The target is the energy transducer TonB from an Acidobacteriota bacterium: MKWHQESNTLSVVKFIAPLYPPIAAAARIEGNVIVELVIDSEGKVNSGSAVEGPILLRKASEEAAMRWEFSKSPRQVKERKSRLTFRYILIQPNSGKQDVKPVFKAPSLVEIRYALQEVQI

The starting design is a 91-residue helical minibinder: SSEEEEELEELLRRMFEQLLDYLKEFIEELERAGNKKLAKPFRDLYKEFKKLKKKPPPPWPKMLKQFLKKVRKLFKEADEKEEEKKKKKKK

Folding the sequences together gives this model.
């Protein structure tokens, strides 16, 4: 299905999922970080700034976002803005190996998973 | 066995030290960015738990649980304050 609005949509060429920060996993902190990007005509991320989300998770999200790559601008637009969502969730330890891998959910969401460890103390 | 208990204690001690180091780096990043008011409760928590290393500590599982509970509380409070600031800026 085609829309007249697709001409303004950025396409992701390369994505990076951040590591779940260990202190956040240990403290059972989950949440969604929204990072606002400025992307040049070549598809390079020039800046990424977290505008929402748990402050503990923001740096990991911003650093990962800076390593993403996008499609070239068809109209040579020098500055394009987009938003990425980094969703951090804790999952049960016995969820299966595929459940622990990060999941890219087009067009602009990455889910970062961490399996809770049951440690007897 | 006592060897297993010693290995667990050492693991928990190393985990605590790594988490305390991460907290320190987080505090320093906030301070470098000029967010000293936001950093202060985390700096106070860091100082509290760093002092405990000077004495025979409480059992490591209990100390780690207390540390993580306080970490979670402080981050939730900080996130709530950030949401309040965003609502005031929209007005």
């Amino acid at each position: 299905m085609k829309w007249h609005q697709e001409s303004n949509t950025l396409s992701v060429v390369k994505f990076i999922a951040p590591l779940y920060p260990p202190i956040a996993a240990a403290a059972r902190i989950e949440g969604n970080v929204i990072v606002e990007l400025v992307i040049d005509s070549e598809g390079k991320v020039n800046s990424g700034s977290a505008v929402e989300g748990p402050i503990l998770l923001r740096k990991a999200s911003e650093e990962a976002a800076m390593r993403w790559e996008f499609s070239k601008s068809p109209r040579q637009v020098k500055e394009r803005k987009s938003r990425l969502t980094f969703r951090y969730i804790l999952i049960q330890p016995n969820s299966g190996k595929q459940d622990v891998k990060p999941v890219f959910k087009a067009p602009s969401l990455v889910e970062i998973r961490y399996a809770l460890q049951e440690v007897q103390i | 066995s006592s060897e297993e208990e010693e290995e667990l204690e050492e693991l928990l001690r190393r985990m605590f030290e790594q988490l305390l180091d991460y907290l320190k780096e987080f505090i320093e990043e906030l301070e470098r960015a000029g967010n000293k008011k936001l950093a202060k409760p985390f700096r106070d928590l860091y100082k509290e738990f760093k002092k405990l290393k000077k004495k025979p500590p409480p059992p490591w599982p209990k100390m780690l649980k207390q540390f993580l509970k306080k970490v979670r509380k402080l981050f939730k409070e900080a996130d709530e304050k950030e949401e309040e600031k965003k609502k005031k800026k929209k007005k």

All structures and outcomes here are computed, not measured.

The binder sits mainly on two helical patches of TonB. Binder L19, Y22, L68 and V71 cover the target's P22, I23, A26 and A27, while binder F26, L38 and F75 gather around the target's I55. Binder R72, D79 and K86 add hydrogen bonds to the target backbone.

## Design 1

The swaps are E to D at position 29, L to I at 38, R to K at 72 and D to T at 79. The old residues respectively graze target K59, pack on I55, and hydrogen-bond to the backbones of A27 and I55. Predicted binding is far worse than the start's. Binder D29 gains a salt bridge and T79 keeps its hydrogen bond, but K72 loses its own and I38 loosens. No single culprit emerges.

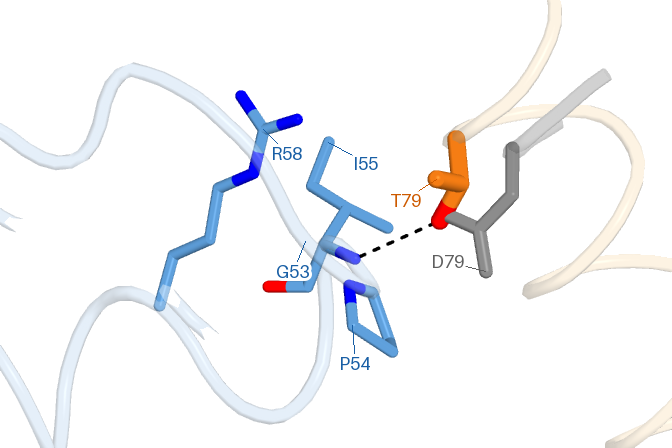
D to T at position 79 beside target G53, P54, I55 and R58, with the old side chain gray, the new orange and target residues blue. The close-ups each come from a single predicted structure, whose polar contacts are dashed; some don't hold up in repeat predictions, and the text doesn't count them.

## Design 2

Here F goes to Y at position 26, E to D at 29, L to F at 68 and R to A at 72. The originals meet target I55 and L56, K59, A26 and A27, and the A27 backbone, respectively. Modelled binding is greatly diminished, with no reliable pose to explain why.

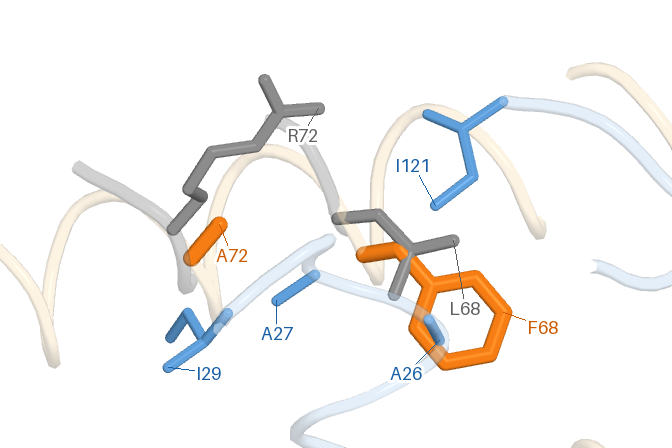
L to F at 68 and R to A at 72, near target A26, A27, I29 and I121.

## Design 3

The only swap is F to L at position 75, where the ring packs on target I29, I55 and L56. The prediction is essentially no change in binding. Leucine keeps target I29 and L56 but gives up I55, so the ring seems dispensable.

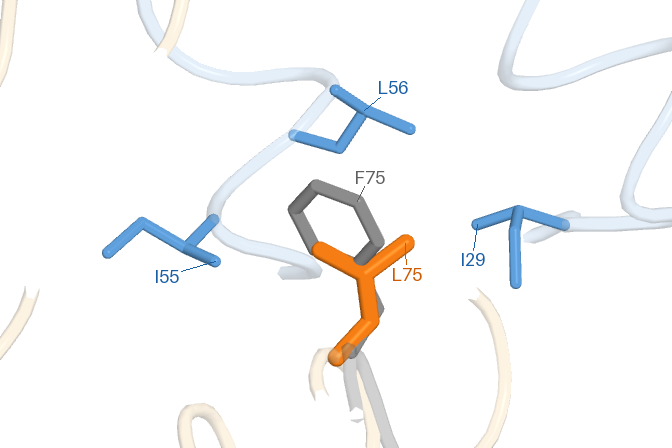
F to L at 75, with target I29, I55 and L56.

## Design 4

This design changes L to F at position 19, Y to R at 22, F to Y at 42 and F to M at 75. Binder L19 and Y22 share target I23, F75 lies against I55, and F42 has no steady partner. The predicted effect is a large reduction in binding. No convincing complex forms, and blame cannot be assigned.

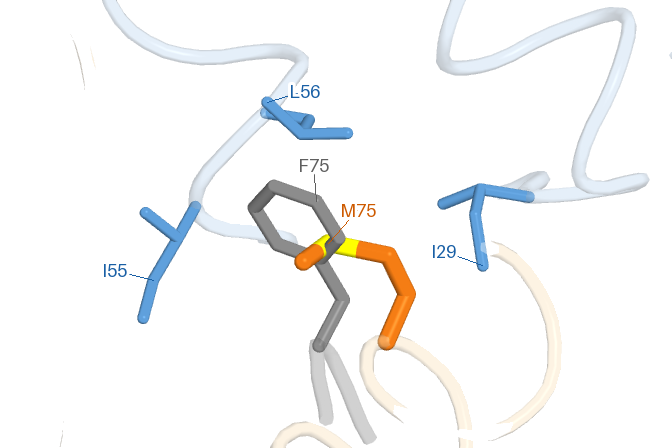
F to M at 75, with target I29, I55 and L56.

## Design 5

Next come L to D at position 12, Y to S at 22, P to F at 61 and R to L at 72. Binder L12 makes no steady contact, and the others meet target I23, I121 and A27, respectively. The set is predicted to weaken binding sharply. The pose is uncertain, though leucine cannot supply arginine's side-chain hydrogen bond.

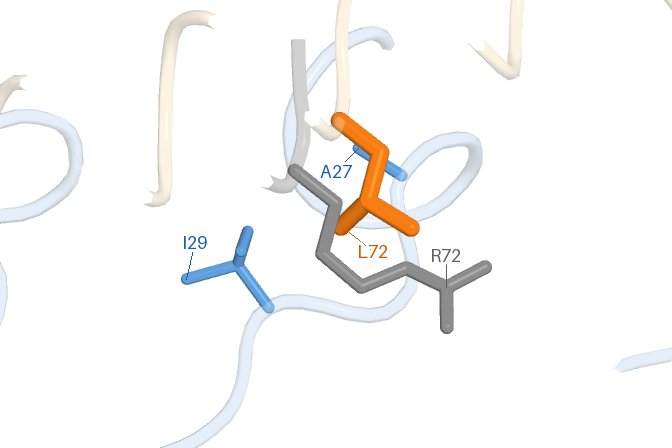
R to L at 72, near target A27 and I29.

## Design 6

The swaps are L to R at position 8, P to A at 61, R to K at 72 and E to L at 82. The old residues respectively graze target Q120, pack on I121, hydrogen-bond to A27 and graze I55. The combination is predicted to enhance affinity and becomes the current lead, with all four swaps carried forward.

Binder L82 now packs on target I55 and K72 on A27, while R8 and A61 only brush the target's tail. Leucine plausibly suits I55 better than a carboxylate does, but its contribution is not isolated.

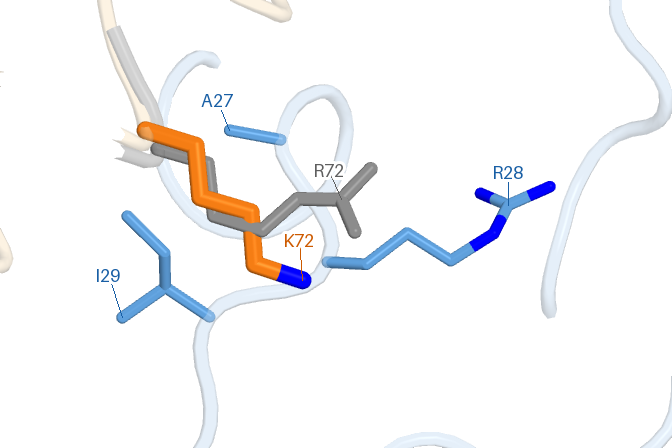
R to K at 72, with target A27, R28 and I29.

## Design 7

Here R goes to N at position 8, M to R at 15, L to W at 68 and D to M at 79. Binder R8 and M15 make glancing contacts, L68 covers target A26 and A27, and D79 bonds to the I55 backbone. Binding is likely far worse than the current lead's. With no dependable pose, crowding by tryptophan against the alanines is only a guess.

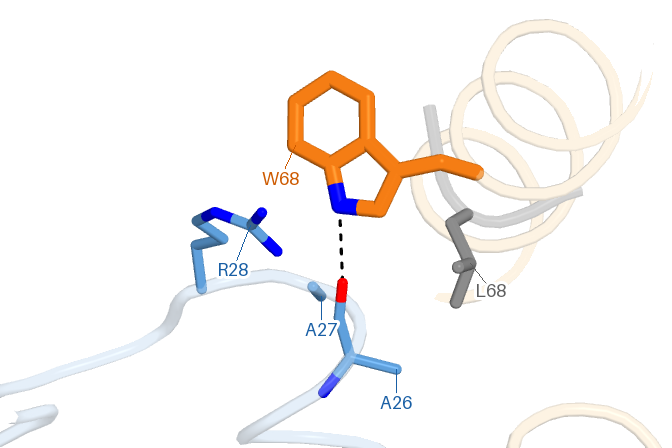
L to W at 68, near target A26, A27 and R28.

## Design 8

This design takes L to W at position 19, L to M at 38, V to Y at 71 and D to M at 79. Binder L19 and V71 pack on target I23, while L38 and D79 engage I55. Computed binding drops steeply, and the binder finds no settled placement. Two added rings may overfill the space around target I23.

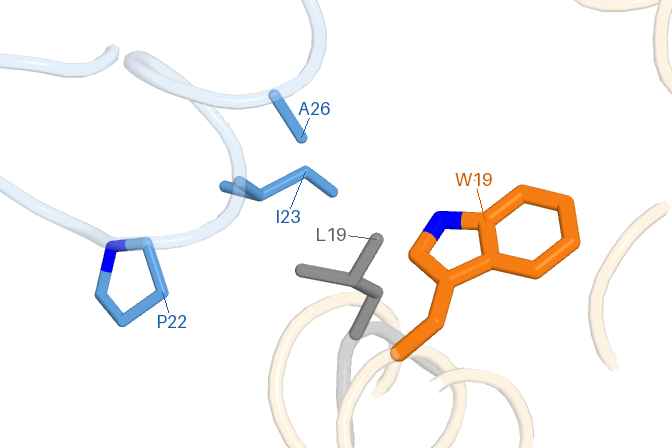
L to W at 19, laid onto the earlier design's pose, with target P22, I23 and A26.

## Design 9

The single swap is V to W at position 71, where valine packs on target I23. The model predicts a much worse binder, with no trustworthy pose. This site probably lacks room for a large ring, which also fits the tyrosine in design 8.

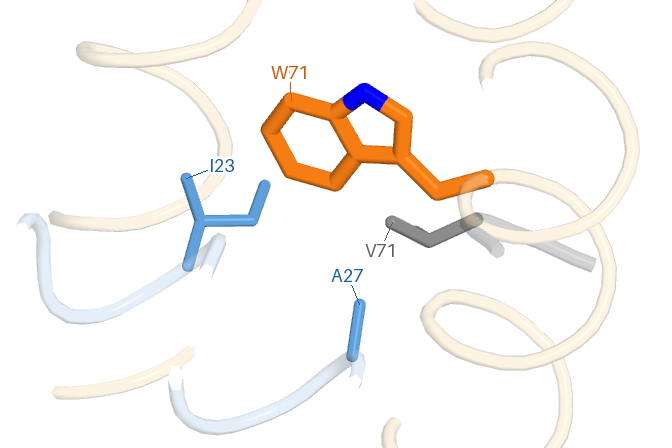
V to W at 71, with target I23 and A27.

## Design 10

The swap is K to N at position 86, whose lysine only skims target V51 and E52 in the current lead. The predicted effect is neutral, and lysine stays. Asparagine makes no steady contact, suggesting that this edge contributes little.

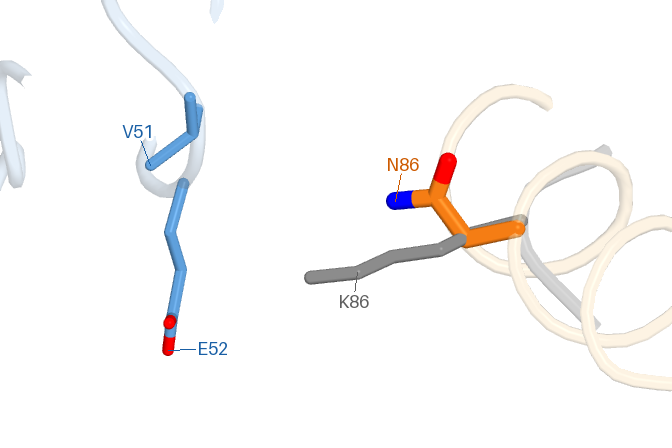
K to N at 86, near target V51 and E52.

## Design 11

Now R goes to D at position 8, E to K at 29, L to F at 38 and F to Y at 75. Binder R8 brushes the target's tail, E29 salt-bridges target K59, and L38 and F75 pack on I55. Together the swaps are expected to weaken binding greatly. No pose is credible, though a lysine facing target K59 could be repelled.

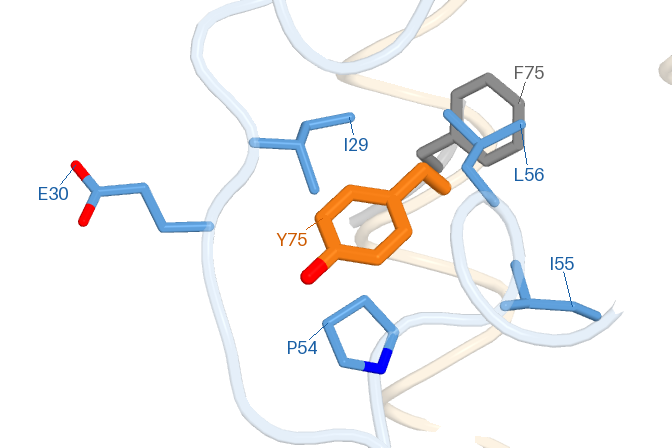
F to Y at 75, with target I29, E30, P54, I55 and L56.

## Design 12

The lone swap is F to S at position 75, again replacing the ring on target I29, I55 and L56. It is predicted to enhance affinity, and this design becomes the current lead.

Serine scarcely reaches those residues, but binder L30 and A78 now pack on target I55 as L38 lets go. A small side chain may let the helices settle differently around I55, which the bulkier leucine of design 3 would not.

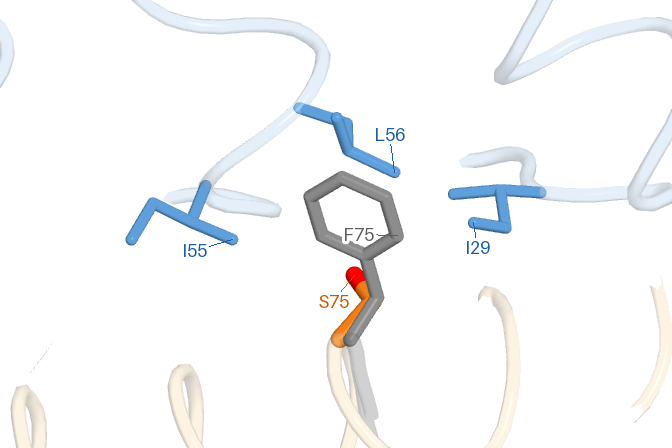
F to S at 75, with target I29, I55 and L56.

## Design 13

The swaps are Y to R at position 22, F to H at 26, E to D at 29 and L to F at 30. The originals pack on target P22 and I23, I55 and L56, K59, and I55, respectively. Binding is likely about equal to the current lead's, so none is kept.

Binder R22 loosens, H26 shifts to target I23 and L56, D29 salt-bridges K59, and F30 covers I55 and L56. Gains and losses may cancel.

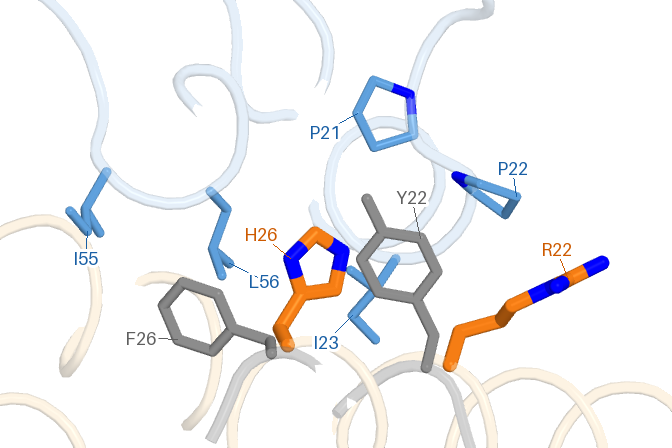
F to H at 26 and Y to R at 22, with target P21, P22, I23, I55 and L56.

## Design 14

Here K goes to S at position 65, L to Q at 68, V to Y at 71 and D to R at 79. Binder K65 has no steady partner, L68 and V71 cover target A26, A27 and I23, and D79 bonds to I55. Predicted binding is severely diminished, without a believable pose. The ring at 71 is a suspect, given design 9.

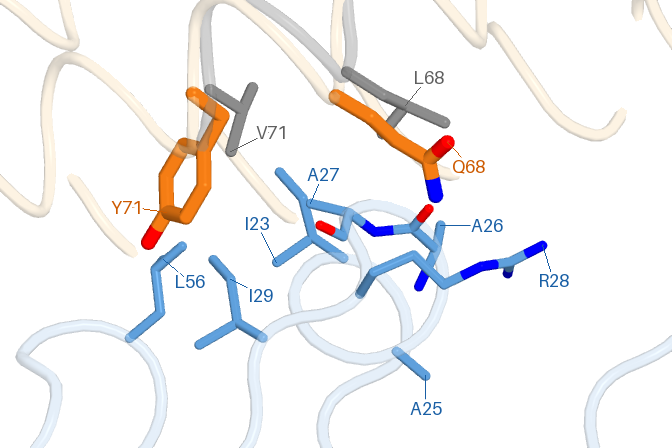
L to Q at 68 and V to Y at 71, laid onto the earlier design's pose, with target I23, A26, A27 and L56.

## Design 15

This design changes R to W at position 8, K to Y at 72, D to M at 79 and L to W at 82. The first three originals hydrogen-bond to the backbones of target Q120, R28 and I55, and L82 packs on I55. The prediction is a much worse binder.

All three hydrogen bonds vanish, binder W82 moves to target R58, and L30 and A78 leave I55. The new nonpolar contacts apparently cannot compensate.

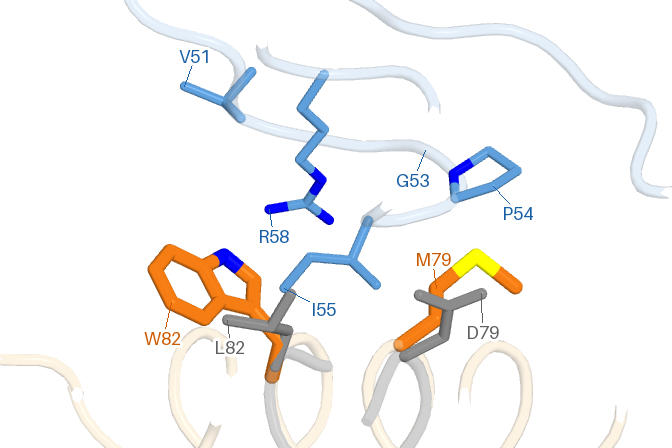
L to W at 82 and D to M at 79, with target V51, G53, P54, I55 and R58.

## Design 16

The swap is A to Y at position 78, where alanine packs on target I55. The modelled effect is a reduction in binding. Tyrosine still reaches target I55, but binder L30 and L82 lose it, as though one large ring displaces two useful neighbors.

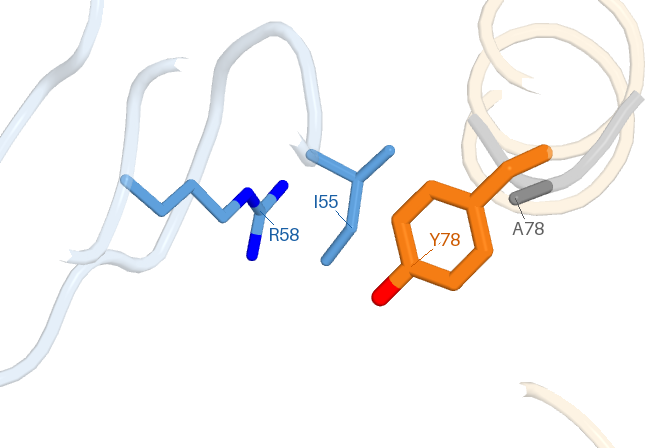
A to Y at 78, with target I55 and R58.

## What TonB wants

Design 12 is the best overall, predicted to bind far better than the start, with a confidently modelled interface: SSEEEEEREELLRRMFEQLLDYLKEFIEELERAGNKKLAKPFRDLYKEFKKLKKKPPPPWAKMLKQFLKKVKKLSKEADEKLEEKKKKKKK

It carries R8, A61, K72, S75 and L82.

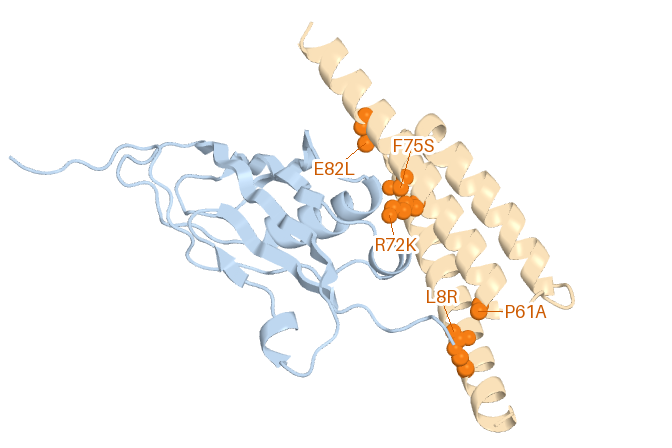
The final complex, target pale blue and binder pale orange, with side chains that differ from the start as orange spheres.

The predictions favor closely fitted nonpolar cover on two patches. Binder L19, Y22, L23, F67, L68 and V71 cover the target's P22, I23, A26 and A27. Binder F26, L30, A78 and L82 surround the target's I55, with a small serine at 75 apparently making room.

At the rim, they favor polar side chains that reach the target backbone: binder R8 to Q120, K72 to R28 and D79 to I55. Every design replacing D79 fares much worse, though always with other swaps present. Binder K86 appears optional, and positions 22, 26, 29 and 30 tolerate at least one joint replacement.

The clearest thing to avoid is extra bulk at binder positions 71 and 78, where a single large ring is enough to lower predicted binding.